# Redesigning a minibinder against a HicA toxin

The target is a bacterial HicA family toxin from a type II toxin-antitoxin system.

Target sequence: MSSLPSVSGMDAIRAFAAHGFELDRVTGSHHILKKDGHAYLLSVPVHGNQSLKSGTLRGLIRASGLTVDQFREALG

Starting binder: SLLEFIDELYDKVTDEDIKSVIFMYKINVEDGNEDYSVDEGISLFKDFASEDVSEEEKEEAKEILELLKEYKEQ

Folding the sequences together gives this model.
Amino acid sequence: MSSLPSVSGMDAIRAFAAHGFELDRVTGSHHILKKDGHAYLLSVPVHGNQSLKSGTLRGLIRASGLTVDQFREALG
Amino acid sequence: SLLEFIDELYDKVTDEDIKSVIFMYKINVEDGNEDYSVDEGISLFKDFASEDVSEEEKEEAKEILELLKEYKEQ
Repeated sequence: MSSLPSVSGMDAIRAFAAHGFELDRVTGSHHILKKDGHAYLLSVPVHGNQSLKSGTLRGLIRASGLTVDQFREALG
Repeated sequence: SLLEFIDELYDKVTDEDIKSVIFMYKINVEDGNEDYSVDEGISLFKDFASEDVSEEEKEEAKEILELLKEYKEQ
């Protein structure tokens, strides 16, 4: 059972990119990611190297359809 | 409209985690799932409220759920 990692928005974007999520557009500080065949867009807030809040990251991982373990492995 | 309703929710909420979830909901509504419904929003905030989050965040998510349900009934 893996704990939720502490990562920046850009780190999370890189991890989602490994699973096929591509940048669709940027709106304010949010990077909007899209994956063909997946129902939901991801909205990742990016604030330099600041870590994402845990609730935000949990919501992103859930919307992505990944498990926490898959997300952690994609971080490298 | 639903987007105007979502924008009002976003402006009212102060919790950063909940604001991020509302914004994600907004983007999904904007990006043209023509059948994207209030039900998907309800599911999203139900999932957030089921996470191991603070009691304050659960209460705020429940308030958002009730507002979405009211919107649906219109």

All structures and binding effects described here are computed predictions, not measurements.

## Helix 2 and its surroundings

Round 1 changes the starting binder, our first parent: D to H at position 17, I to M at 27, D to E at 31 and D to K at 47. By the model, it is less likely to bind. In the parent, D17 hydrogen-bonds to target T56, I27 and D31 touch target L41, and D47 forms a salt bridge with target R62. Lysine could repel that arginine, but the variant has no reliable pose and no change is isolated.

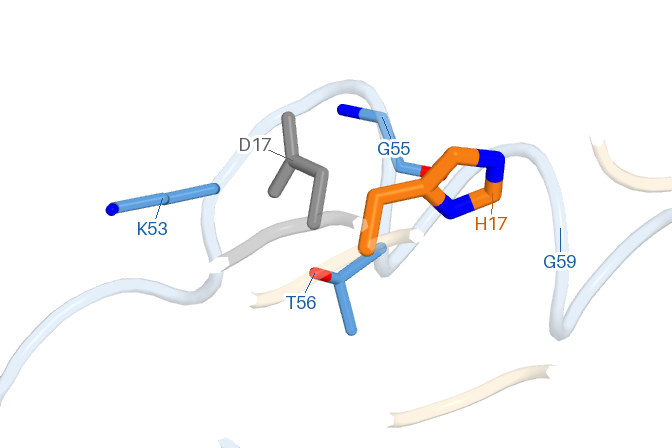
D to H at position 17, with the old side chain gray, the new one orange, and target K53, G55 and T56 blue. Only one of the repeated predictions is pictured each time, with dashes for its possible hydrogen bonds; the text follows the consensus of the predictions, so the two can differ.

Round 2, F to T at position 23, lowers the predicted chance of binding. The parent's ring rests against target T27 and H30, a surface that threonine is probably too small to cover.

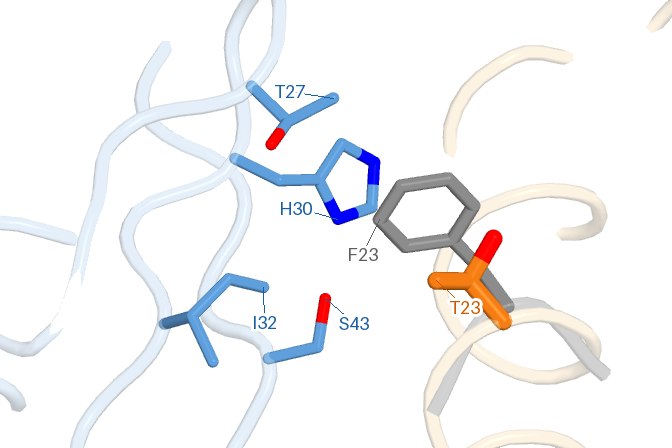
F to T at position 23, beside target T27 and H30.

Round 3 tries I to V at position 64, and modelled binding is about as likely as before. Neither side chain makes lasting contact with the target from helix 4, and the parent stays.

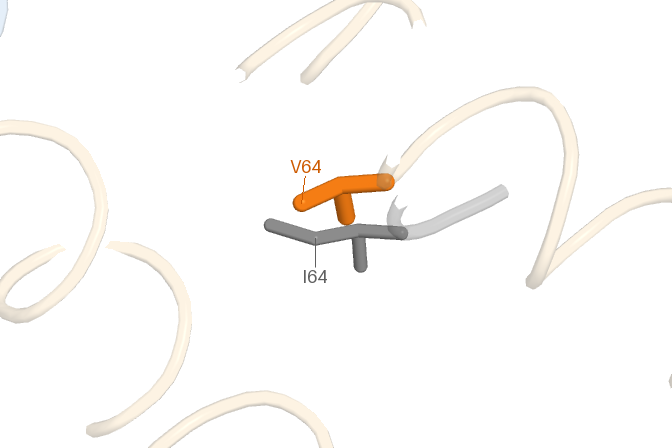
I to V at position 64, with no target residue nearby.

Round 4, D to N at position 17, makes binding less likely in the model. Binder D17 hydrogen-bonds to both the backbone and side chain of target T56, near the start of a helix. Such sites often favor a negative charge, which may be why the similarly shaped but neutral asparagine falls short.

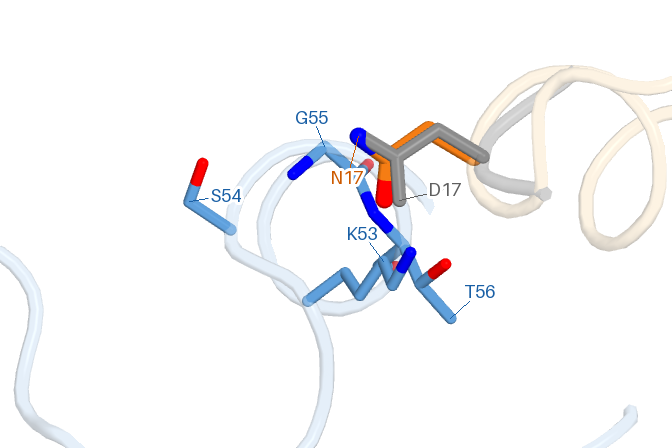
D to N at position 17, overlaid on the parent's pose near target K53, G55 and T56.

Round 5 pairs N to T at position 28 with D to E at 47, and the model finds binding less likely. The parent's N28 hydrogen-bonds to the backbone of target L41. Shorter threonine might miss that bond, or longer glutamate might misalign the bridge to target R62.

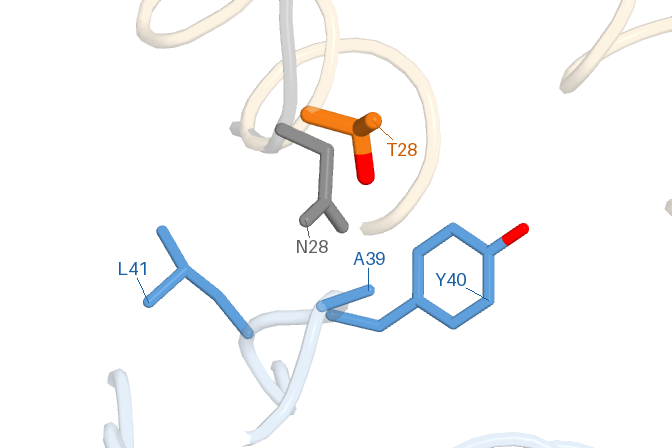
N to T at position 28, overlaid on the parent's pose near target Y40 and L41.

Round 6 brings S to F at position 20 and D to P at 47. The predicted likelihood of binding falls. Binder S20 only grazes target H30, P45 and T56, but phenylalanine may overfill that space. Proline, meanwhile, removes the acid facing target R62 and could distort helix 3.

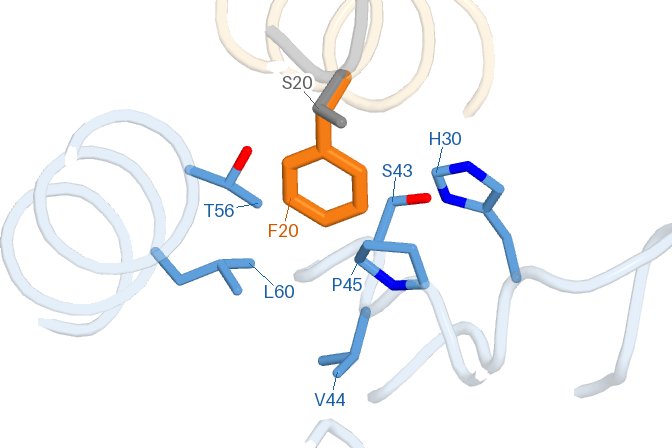
S to F at position 20, overlaid on the parent's pose near target H30, P45 and T56.

Round 7 combines N to L at position 28, D to N at both 31 and 47, and D to T at 52. This design is predicted to be less likely to bind. Leucine's side chain cannot hydrogen-bond to target L41, and asparagine cannot form a salt bridge with target R62. Either loss could matter, whereas binder D52 has no stable contact to lose.

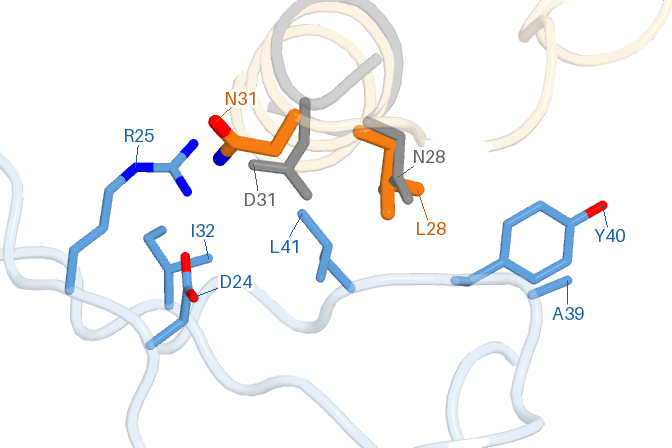
N to L at position 28 and D to N at 31, overlaid on the parent's pose near target A39, Y40 and L41.

## Across helices 2 and 3

Round 8 changes S to A at position 43. The model rates it more likely to bind, and it becomes the parent. The serine has no persistent target contact, while alanine just brushes target R62. So light a touch explains little, though alanine's preference for helices may steady helix 3.

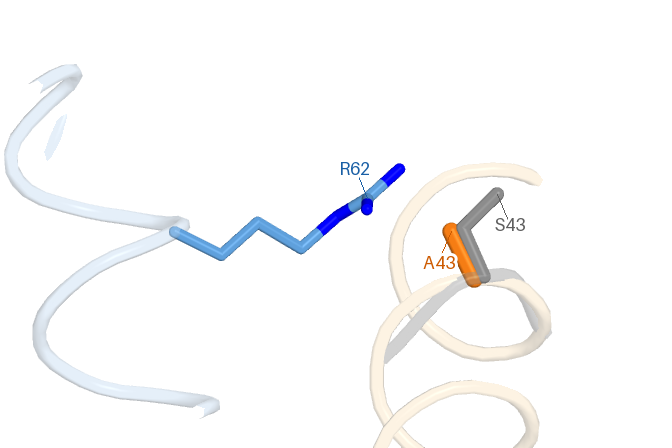
S to A at position 43 near target R62, with the old binder overlaid on the new pose.

Round 9 introduces F to S at position 23, D to V at 31, N to W at 33 and D to E at 47. Binding becomes far less likely, by the model. The parent's F23 lies against target T27, H30 and S43, and its N33 hydrogen-bonds to the backbone of target A39. Losing the ring echoes round 2, but any of these changes could contribute.

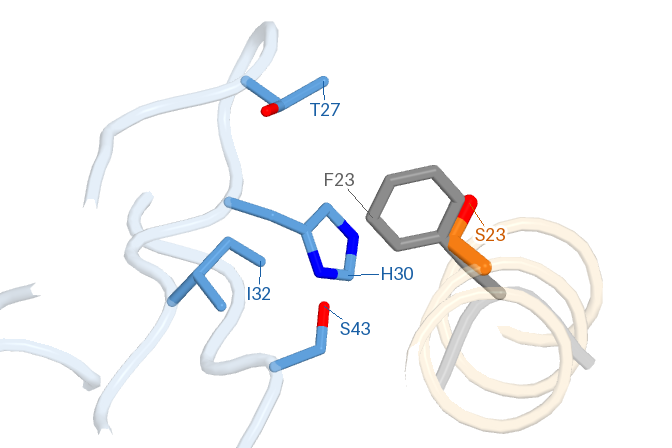
F to S at position 23, beside target T27, H30 and S43.

Round 10, D to R at position 31, leaves the predicted chance of binding about level and is not kept. Arginine preserves the contact with target L41 and adds a hydrogen bond to the backbone of target A39. An extra bond need not mean a better design.

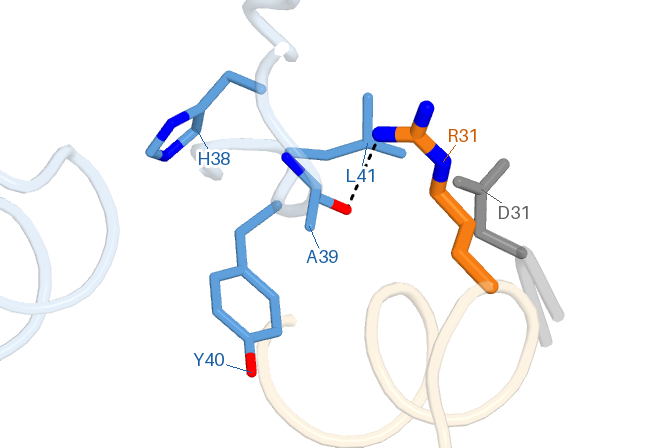
D to R at position 31 near target A39 and L41, with the old binder overlaid on the new pose.

Round 11 makes M to L at position 24 and F to P at 48, a pair the model considers less likely to bind. Binder M24 nestles among target S43, G59, L60 and A63, while binder F48 covers target G55. Proline removes that aromatic cover and may disrupt helix 3, although the two changes cannot be separated here.

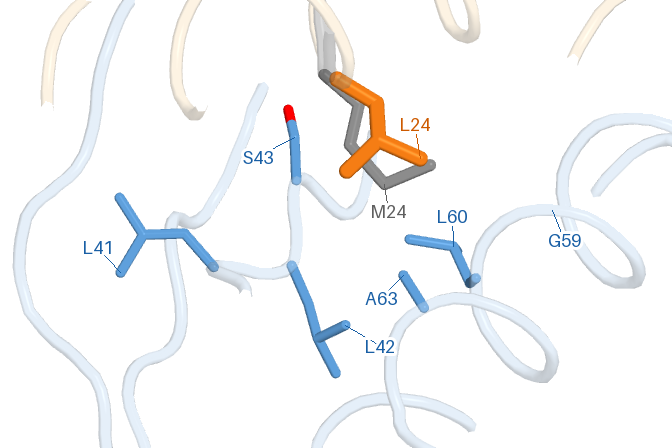
M to L at position 24, among target S43, G59, L60 and A63.

With N to M at position 28, round 12 is far less likely to bind in the model. Asparagine fits against target Y40 and L41 while bonding to the latter's backbone. Methionine cannot donate that hydrogen bond, a plausible cause, though its own placement is uncertain.

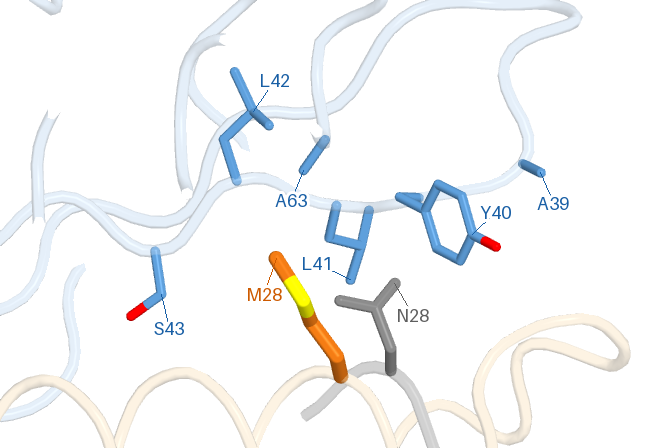
N to M at position 28, beside target Y40 and L41.

Round 13 changes S to N at position 20, M to L at 24, D to N at 39 and E to F at 40. The result is far more likely to bind, by the model, and all four pass into the new parent.

Where serine hardly reached target T56, binder N20 hydrogen-bonds to it. Binder L24 keeps methionine's contacts with target G59, L60 and A63, trading target S43 for L42. Binder F40 settles against target Y40 and A63, where glutamate only skimmed the tyrosine, and position 39 still has no lasting contact. Elsewhere, binder E16 and D17 gain contacts with target K53 and G55 respectively, while binder E51 loses a salt bridge to target R58. Added hydrogen bonding and nonpolar packing probably help, but no single change can claim the gain.

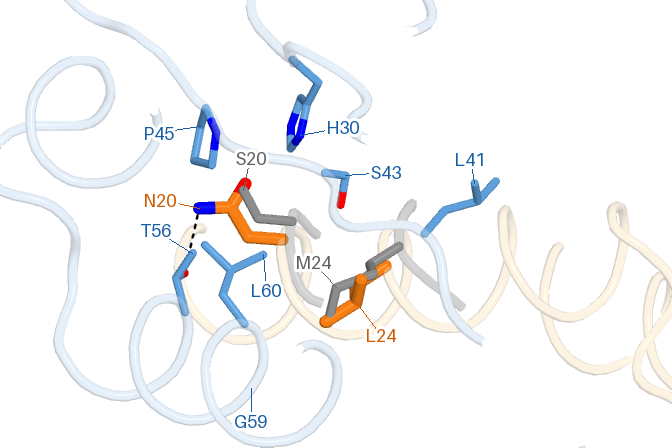
M to L at position 24 and S to N at 20, near target H30, T56, G59 and L60.

## Around target Y40 and R58

Round 14 tests V to P at position 21 with E to Q at 51. The predicted chance of binding drops sharply. Binder V21 lightly touches target G55 and T56, and binder E51 meets target L4, S54 and R58. Proline within helix 2 could unsettle its many interface residues, though glutamine may also play a part.

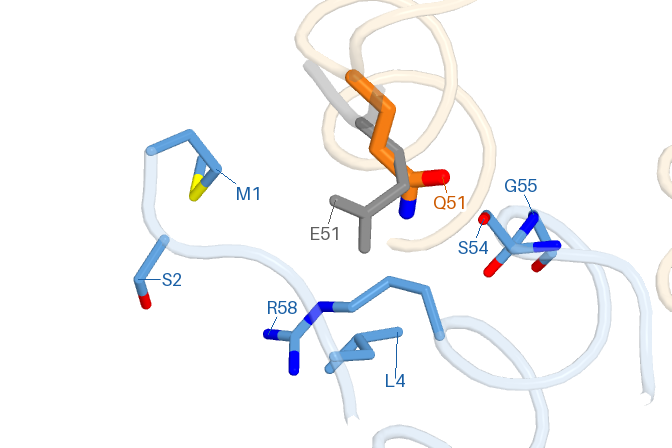
E to Q at position 51, overlaid on the parent's pose near target L4, S54 and R58.

Round 15, N to W at position 28, makes modelled binding far less likely. No dependable pose emerges, but bulky tryptophan probably cannot reproduce asparagine's bond to the backbone of target L41.

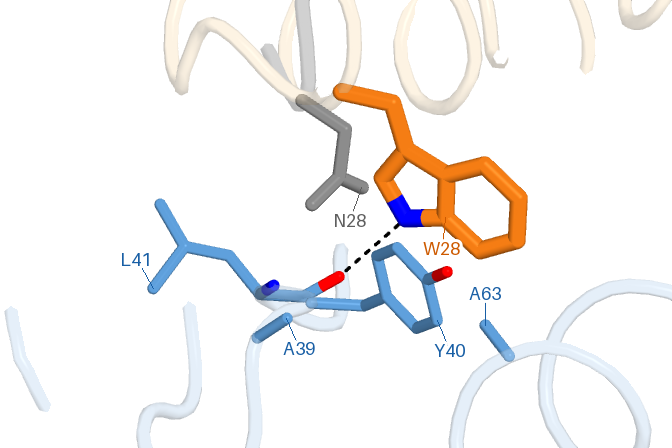
N to W at position 28, beside target Y40 and L41.

Round 16 changes Y to I at position 36, and the model sees about the same chance of binding. Both side chains merely graze target Y40, which may explain the tolerance. The parent stays.

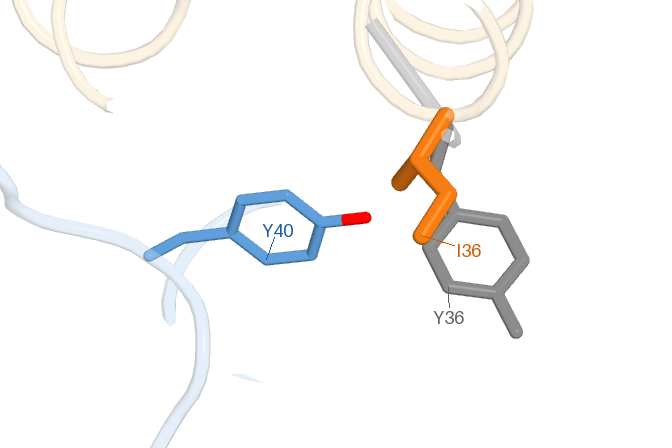
Y to I at position 36, beside target Y40.

In round 17, D to S at position 47 leaves the design far less likely to bind, by the model. Aspartate forms salt bridges with target R58 and R62, whereas serine only touches R62. Made alone, this change suggests that pairing a negative charge with those arginines matters greatly.

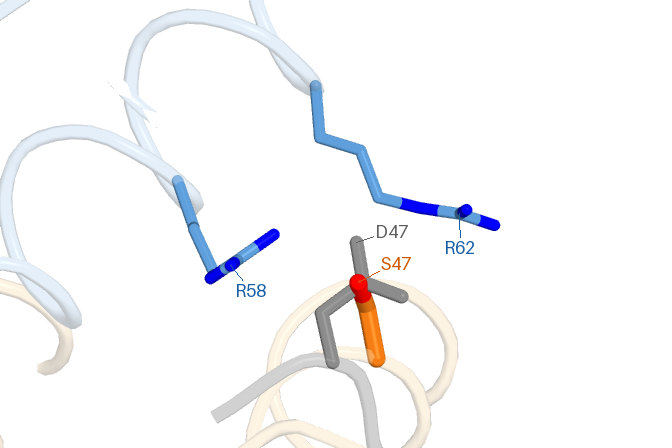
D to S at position 47, facing target R58 and R62.

Round 18 joins D to R at position 31 with E to L at 51. Binding is predicted to be more likely, and this design becomes the parent. Binder R31 again adds a backbone hydrogen bond to target A39 while staying against L41. Binder L51 keeps glutamate's contact with target R58 but not those with L4 and S54. Arginine alone made little difference in round 10, but on another parent, so the credit stays with the pair.

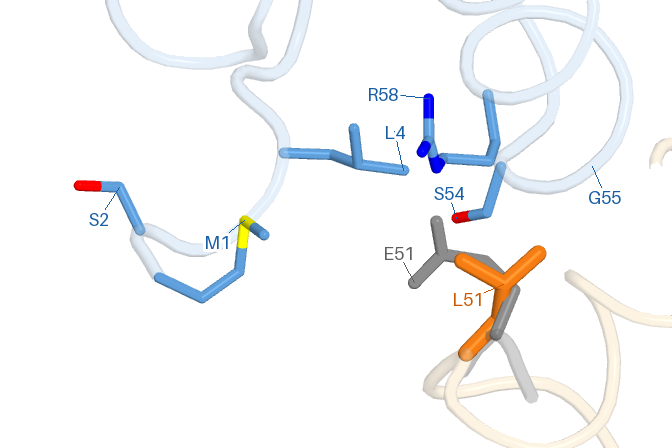
E to L at position 51, near target L4, S54 and R58.

Round 19 applies N to M at position 28 to this parent, and the model judges it less likely to bind. Methionine still touches target Y40 but loses both the packing and the hydrogen bond with target L41. Binder R31 also loses its bond to target A39. New contacts from binder V21 and F40 apparently do not compensate.

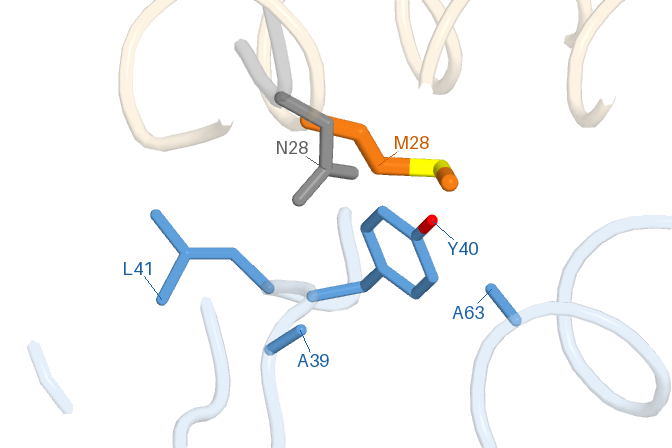
N to M at position 28, near target A39, Y40 and L41.

## The whole interface

The best design comes from round 18 and carries the changes of rounds 8, 13 and 18. By the model, it is far more likely to bind than the starting binder.

Final binder: SLLEFIDELYDKVTDEDIKNVIFLYKINVERGNEDYSVNFGIALFKDFASLDVSEEEKEEAKEILELLKEYKEQ

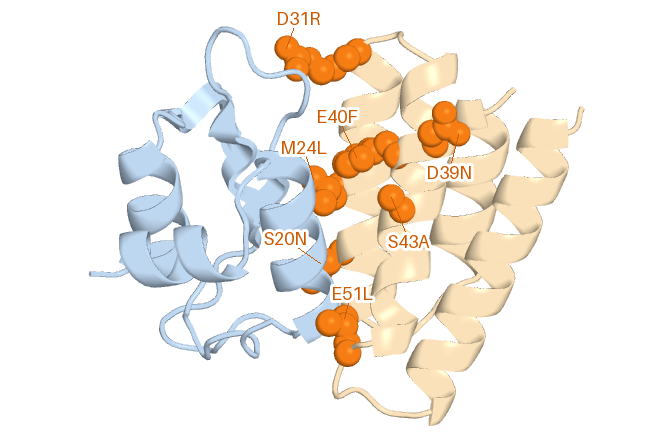
The final complex, with the target pale blue, the binder pale orange and the changed side chains as orange spheres.

## What this target wants

The predictions favor specific polar anchors on the binder: aspartate at 17 for target G55 and T56, asparagine at 28 for the backbone of target L41, and aspartate at 47 for target R58 and R62. They also prefer phenylalanine at 23, against target H30.

Around these, the favored design sets nonpolar L24, L44 and F48 against the target helix spanning G55 to A63, I27 against target I32 and L41, and F40 against target Y40 and A63. Alanine at binder position 43 helps on its own, while the gains with N20, L24, F40, R31 and L51 appear only in combinations. Binder positions 36 and 64 tolerate the changes tried.

The predictions argue against neutralizing either anchoring aspartate, shrinking F23 or replacing N28 with a larger nonpolar side chain. Proline in helices 2 and 3 also looks unfavorable, though it is never tested alone.